# Shaping a nanobody against an Algoriphagus lipocalin-like protein

The target is a lipocalin-like protein from Algoriphagus, or possibly one domain of it.

Target sequence: MRFIGIMILVLFVLSSCDREDDLPFELTAEGLVGTWEQYQYRGSTGIEKFETEYESTGKTITFFSDGEWESVDFFECDEGEYSVTDQILTMIFQCDDPVKTQLFRLKREKDQLIISPSCFEGCFYVFKKI

The site combines several strands with neighboring loops, and it is rich in aromatic side chains. The binder is a 118-residue nanobody that reaches it with all three CDR loops and part of its framework.

Starting nanobody: QVQLQESGGGLVQPGGSLRLSCIASGRTFLIQDMGWFRQVPGKERTFVSGISAAIRLTYYVNSVKGRFTISRDRAKNTVYLQMNSLKPEDTAVYYCAAIVGPGFGTYWGQGTQVTVSS

The predicted pose of the binder on its target:
């Protein structure tokens, strides 16, 4: 009887180790907070695919907790406001008059954030948090 | 609603150059991507080149890479296709296209004829 109780307690503890919070980040405004560096592009022209070899690019996007963003060498406009709803990233670009609105699909592959603009043949930018 | 108008097509000899322009009007602040397609009579419309509205990204079908250059004037909502070293197989109607959010619909211009002939 005492050994059965201990075994049940041990199995319960082991089962508690399987949680979704082992994910490195969530695809929400809160989960995106931080600085992300691009080091892969995956694209297609409909007839063929490109794959770019993994490398550090120096191109970054920073998402702030106050709903602002900044970038280095990734966008033509380097600052604005963002939000995330249903894994769609909405970015408002504040360099222009009038401001422009861009929409991106978000995906996660392990510790990698994939940002996908709308392209005729598919475009995927792969980021890691730094 | 977005309207697209192409210009700059014409007749050129092999090895010549043309520059196509596409001006977008209407709800242009929702344009996500712009590009060029081409169509030979009796065949499907095929992709040529695209340019992102926000990202420093241009992309091309292999058959035009190194000969064609897509660019834009962000302030004028205008996209250009510089077509160099033109070949007879480049003969087609060229269509400007735009992807417009949030519905992600594709909008088309009326087309401009490019003819490469001796």
């Amino acid at each position: 009887m005492r050994f059965i109780g201990i075994m049940i307690l041990v199995l319960f503890v082991l089962s508690s180790c399987d949680r979704e919070d082992d994910l490195p980040f969530e695809l929400t405004a809160e989960g995106l907070v931080g600085t992300w560096e691009q080091y892969q592009y995956r694209g297609s022209t409909g007839i063929e695919k490109f794959e770019t070899e993994y490398e550090s690019t120096g191109k970054t996007i920073t998402f702030f907790s106050d709903g602002e963003w900044e970038s280095v060498d990734f966008f033509e406009c380097d600052e604005g406001e963002y939000s995330v709803t249903d894994q769609i990233l909405t970015m408002i670009f504040q360099c222009d008059d009038p401001v422009k609105t861009q929409l991106f699909r978000l995906k996660r592959e392990k510790d990698q954030l994939i940002i996908s603009p709308s392209c005729f043949e598919g475009c995927f930018y792969v980021f890691k948090k730094i | 609603q977005v309207q697209l108008q192409e210009s700059g097509g014409g007749l050129v000899q092999p090895g010549g150059s043309l520059r196509l322009s596409c001006i977008a009007s209407g709800r242009t602040f929702l344009i996500q991507d712009m590009g060029w397609f081409r169509q030979v009579p009796g065949k499907e419309r095929t992709f040529v080149s695209g340019i992102s509205a926000a990202i420093r990204l241009t992309y091309y079908v292999n058959s035009v890479k190194g000969r064609f250059t897509i660019s834009r004037d962000r302030a004028k909502n205008t996209v250009y296709l510089q077509m160099n070293s033109l070949k007879p197989e480049d003969t087609a109607v060229y269509y400007c296209a735009a992807i417009v959010g949030p519905g992600f619909g594709t909008y088309w211009g009326q087309g401009t004829q490019v003819t490469v002939s001796s």

Nothing here was measured: every structure and outcome comes from a structure prediction model. Residues are numbered sequentially along each chain, without an antibody numbering scheme. Each mutant is built on and compared with the template, the best design up to that point.

## CDR2 and the aromatic cluster

The first mutant combines I55Y and Y59M. The binder's Ile55 lies against the target's Phe74, Phe75, Phe104, Pro117 and Tyr125, while its Tyr59 touches Cys119 and Cys123 and hydrogen-bonds to the Phe120 backbone. The pair ranks far worse, with no reliable pose to inspect. Tyrosine may crowd the cluster, and methionine lacks a hydroxyl for hydrogen bonding, but their effects cannot be separated.

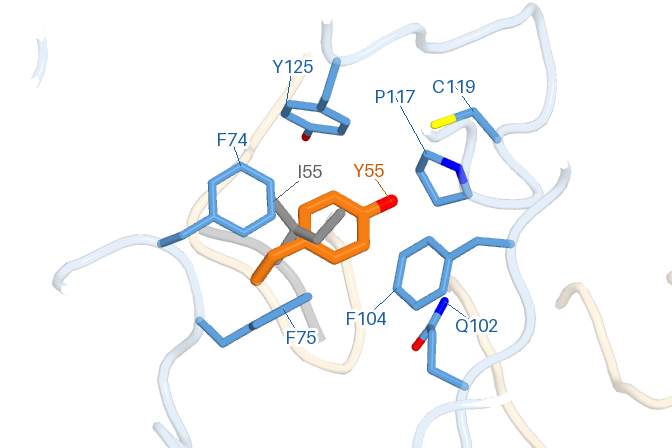
I55Y near the target's Phe74, Phe75 and Tyr125, with the old side chain gray, the new one orange and target residues blue. In every panel, a dashed line is a polar contact in that particular model; the text follows the consensus of the predictions, so the two can differ.

I55V removes one carbon from that same isoleucine in the aromatic cluster. The calculation strongly favors it, and it becomes the template. Val55 keeps the target's Phe74, Phe75 and Tyr125, and the binder's Asp33 gains a hydrogen bond to the Phe120 backbone. A smaller hydrophobic group probably lets the nanobody settle more comfortably.

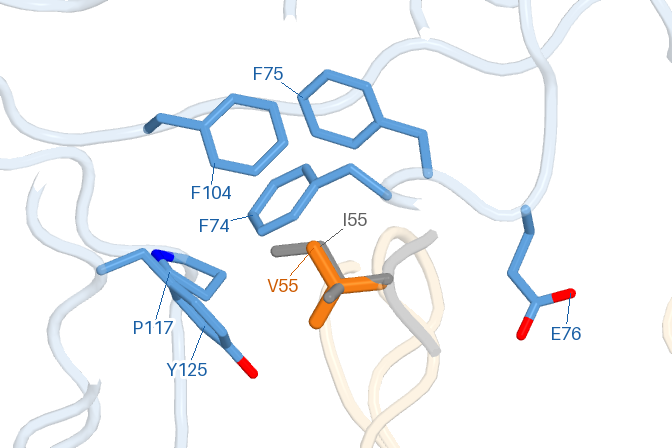
I55V among the target's Phe74, Phe75, Phe104 and Tyr125.

L57V shortens a binder leucine that now rests on the target's Tyr41 and Cys123. This mutant ranks far worse. Valine trades both partners for Tyr125, which suggests that leucine's reach and shape matter here.

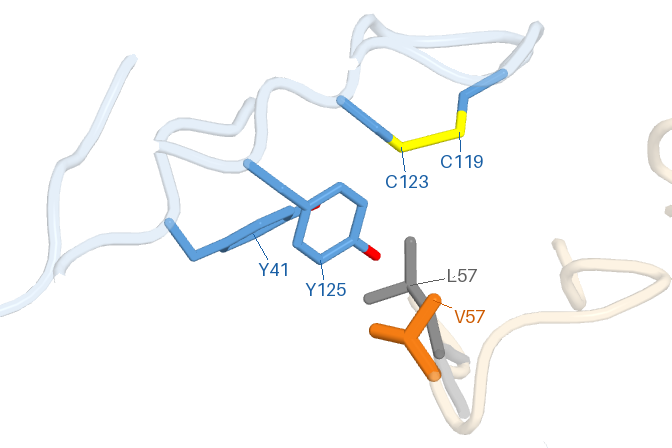
L57V with the target's Tyr41, Cys123 and Tyr125.

In the template, the binder's Arg56 forms a salt bridge with the target's Asp73 and a hydrogen bond to the Phe75 backbone. The change R56L is strongly disfavored. Leucine only leans on Glu76, and two CDR1 hydrogen bonds also disappear. This acidic loop seems to suit a positive, hydrogen-bonding partner better than a hydrocarbon.

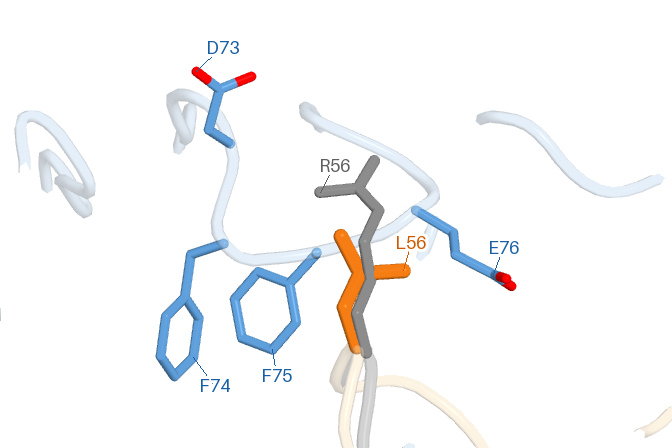
R56L beside the target's Asp73, Phe75 and Glu76.

## Where CDR1 and CDR2 meet the target

G35N adds a side chain to a binder glycine that only grazes the target's Phe120. It ranks much worse, and the model cannot place the nanobody with confidence. Asparagine may take space that the phenyl ring needs, or disturb the nanobody's own fold.

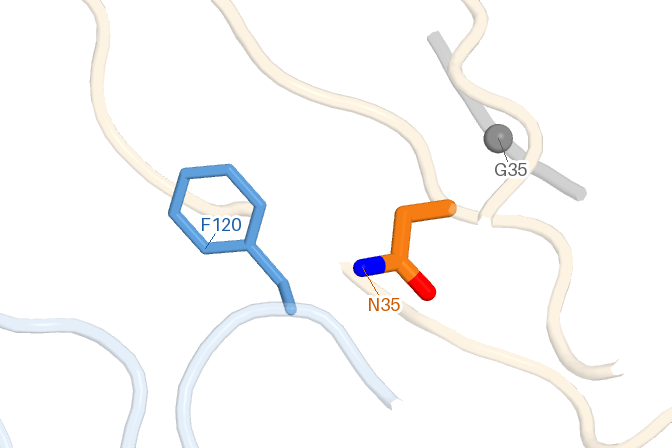
G35N near the target's Phe120.

The binder's Ala54 makes a backbone-to-backbone hydrogen bond with the target's Glu76 and nestles against Phe93, Gln102 and Phe104. A54R is heavily disfavored by the calculation. No dependable pose emerges, but a long, charged side chain plausibly cannot fit where a methyl group sat.

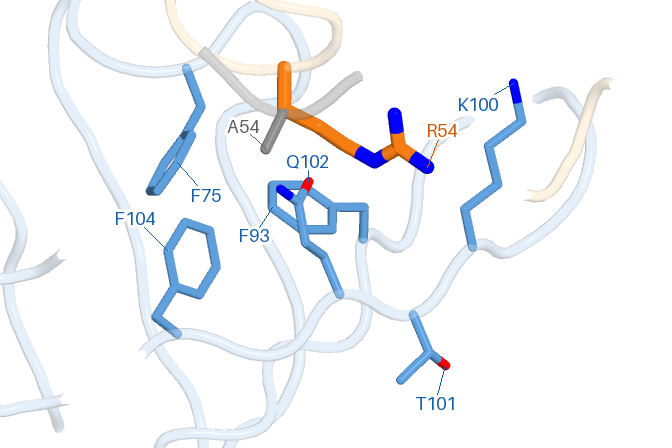
A54R with the target's Phe93, Gln102 and Phe104.

L30W enlarges a CDR1 leucine that touches the target's Thr101. The mutant ranks worse. Tryptophan keeps Thr101 and adds Leu103, so the contacts do not explain the drop.

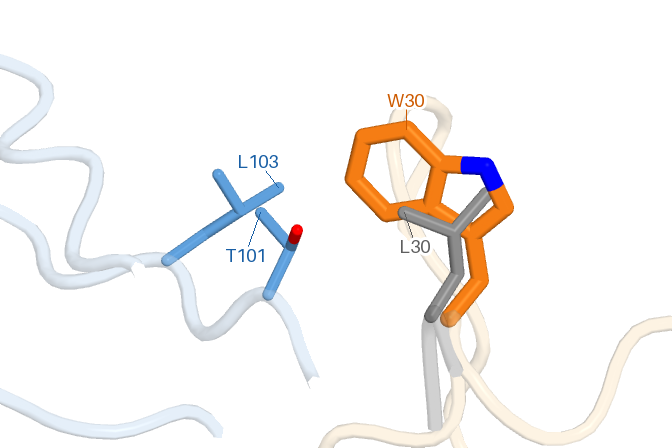
L30W next to the target's Thr101 and Leu103.

## Around the target's Pro117–Glu121 loop

S52N replaces a binder serine that just brushes the target's Pro117. It ranks better and joins Val55 in the template. Asn52 hydrogen-bonds to the target's Ser118 backbone, and the binder's Asp33 picks up contact with Cys119. The longer amide probably reaches a polar partner that serine could not.

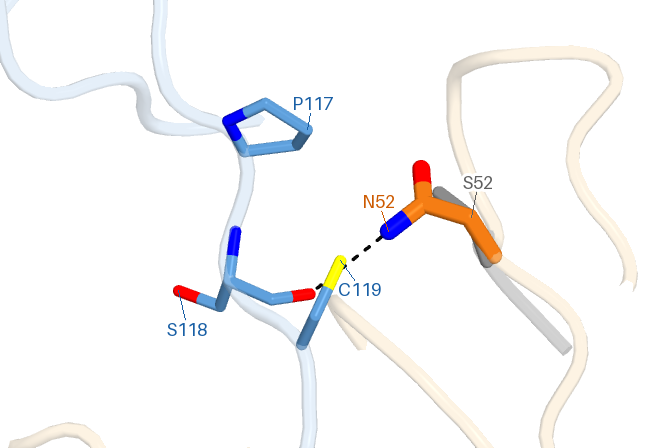
S52N alongside the target's Pro117, Ser118 and Cys119.

D33W alters the binder aspartate that lies along the target's Ser118, Cys119 and Phe120 and hydrogen-bonds to the Phe120 backbone. The calculation strongly disfavors it. Tryptophan still touches Cys119 and Phe120, but the hydrogen bond goes, as does the one from the binder's Tyr59. A bulky ring appears to be a poor substitute for a carboxylate that can accept a backbone NH.

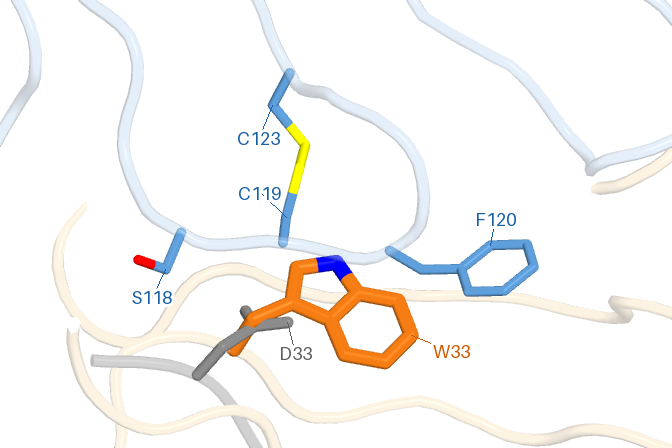
D33W against the target's Ser118, Cys119 and Phe120.

With L57F, an aromatic ring replaces the binder leucine on the target's Tyr41 and Cys123. This ranks worse. Phe57 retains Tyr41 but exchanges Cys123 for Tyr125, and the binder's Asp33 loses its hydrogen bond. Valine also gave up Cys123, so leucine's shape may be what bridges the two original partners.

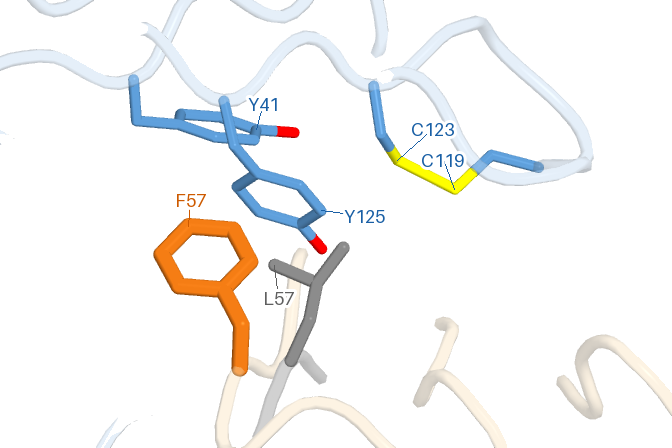
L57F with the target's Tyr41, Cys123 and Tyr125.

The binder's Tyr59 now lies against the target's Cys119 and Glu121 and still hydrogen-bonds to the Phe120 backbone. Y59P is disfavored. Proline touches only Tyr41, and the CDR1 backbone bonds to the target's Thr101 and Gln102 vanish. Losing tyrosine's reach and hydroxyl may shift the whole pose, and proline could also strain the binder's strand.

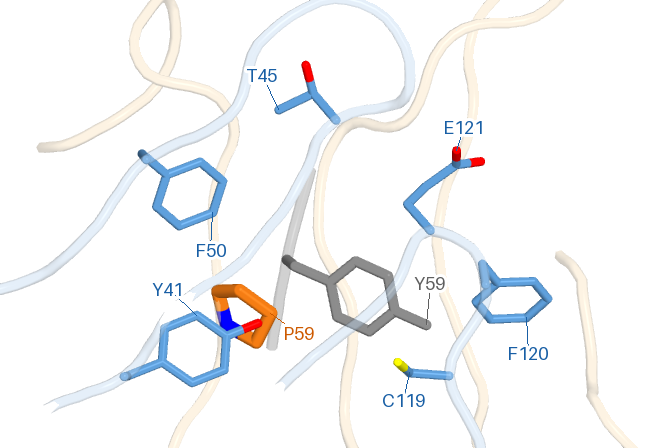
Y59P near the target's Tyr41, Cys119, Phe120 and Glu121.

D33S puts a small polar group in place of the binder aspartate that spans the target's Ser118 to Phe120. The result ranks far worse. Serine hydrogen-bonds to the Ser118 backbone but gives up the packing and the bond to Phe120. Since tryptophan loses that bond too, aspartate's particular length and acceptor oxygens likely matter.

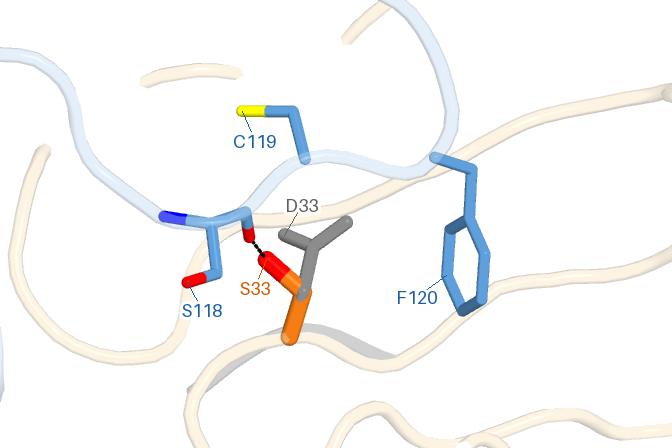
D33S beside the target's Ser118, Cys119 and Phe120.

## Between that loop and the Lys100–Phe104 strand

M34W and A53H come together. The binder's Met34 has only slight contact with the target's Phe120, and its Ala53 with Glu76 and Gln102. The calculation disfavors the pair. Trp34 stays marginal, while His53 hydrogen-bonds to the target's Lys100 and touches Gln102. Those gains leave the outcome unexplained; tryptophan might strain the nanobody's core, but neither change is tested alone.

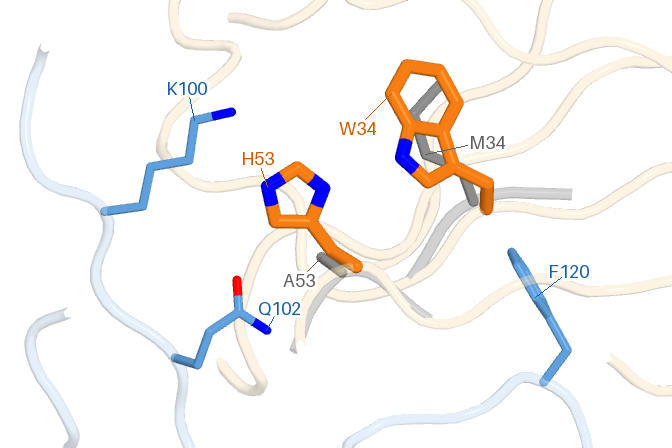
A53H and M34W with the target's Lys100, Gln102 and Phe120.

N52H swaps out the binder asparagine that hydrogen-bonds to the target's Ser118 backbone. It ranks worse. Histidine lies against the target's Phe104 and Pro117 without making that bond. As with the original serine, the missing bond is a likely reason that asparagine comes out ahead.

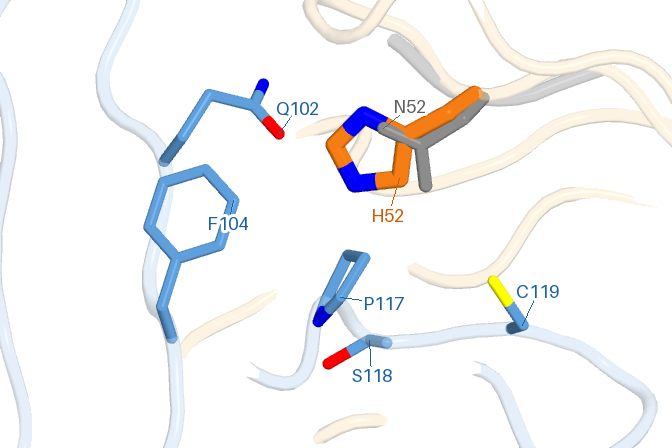
N52H near the target's Phe104, Pro117 and Ser118.

Another mutant pairs F29M with A54G. The binder's Phe29 bonds backbone to backbone with the target's Thr101; its Ala54 does so with Glu76 and touches Phe93, Gln102 and Phe104. The pair is favored, and both changes enter the template. Both backbone bonds survive, Met29 adds contact with the target's Lys100, and the Gly54 backbone hydrogen-bonds to Gln102. Glycine may allow a closer approach, consistent with arginine's poor showing there, but neither change can claim the credit alone.

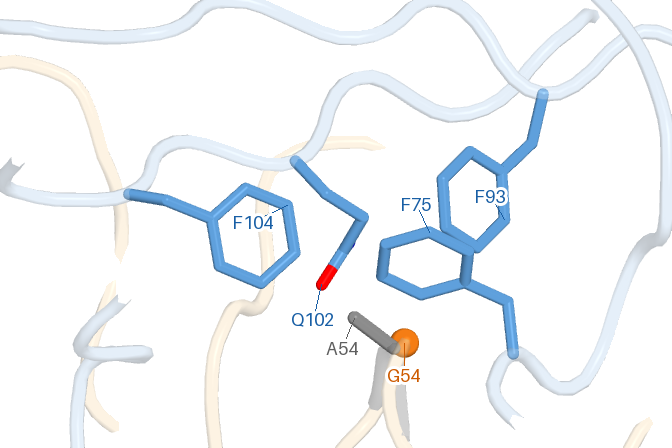
A54G with the target's Phe75, Phe93, Gln102 and Phe104.

## What this surface asks of a binder

The best design overall carries F29M, S52N, A54G and I55V. It ranks far better than the starting nanobody, and its predicted interface is confident.

Final nanobody: QVQLQESGGGLVQPGGSLRLSCIASGRTMLIQDMGWFRQVPGKERTFVSGINAGVRLTYYVNSVKGRFTISRDRAKNTVYLQMNSLKPEDTAVYYCAAIVGPGFGTYWGQGTQVTVSS

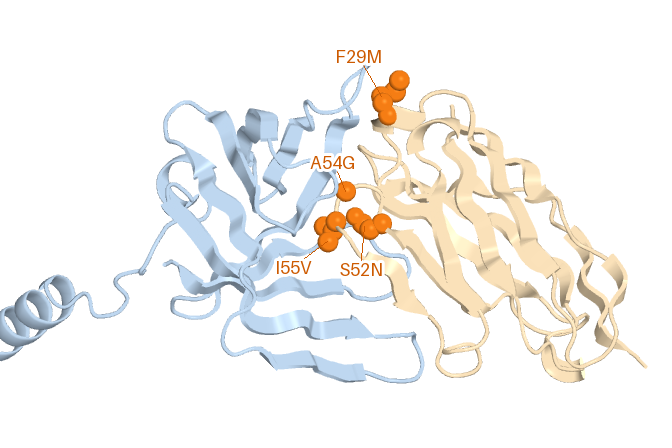
The final complex, with the target pale blue, the binder pale orange and the side chains that differ from the start as orange spheres.

In CDR2, the predictions favor a compact hydrophobic valine at 55 for the target's aromatic cluster, and leucine at 57 for Tyr41 and Cys123. They prefer a very small residue at 54 and arginine at 56, beside the target's acidic loop. Along the target's Ser118–Phe120 stretch, they favor side chains that can hydrogen-bond to its backbone: the binder's Asp33, Asn52 and Tyr59.

Other modelled contacts are present in both the starting and final designs, though no mutant tests them directly. The binder's Phe37, Phe47, Ala97 and Ile99 surround the target's Phe120. Its residues 29, 31 and 32 hydrogen-bond along Thr101 to Leu103, and its framework Arg72 and Arg74 pair with Glu76 and Asp96.

The predictions argue against adding bulk at binder positions 30, 33, 35 and 54, shortening Asp33 or Leu57, placing rings at 52 or 57, and stripping the polar groups from 56 or 59. On this surface, they favor a close fit and well-placed hydrogen bonds over larger side chains.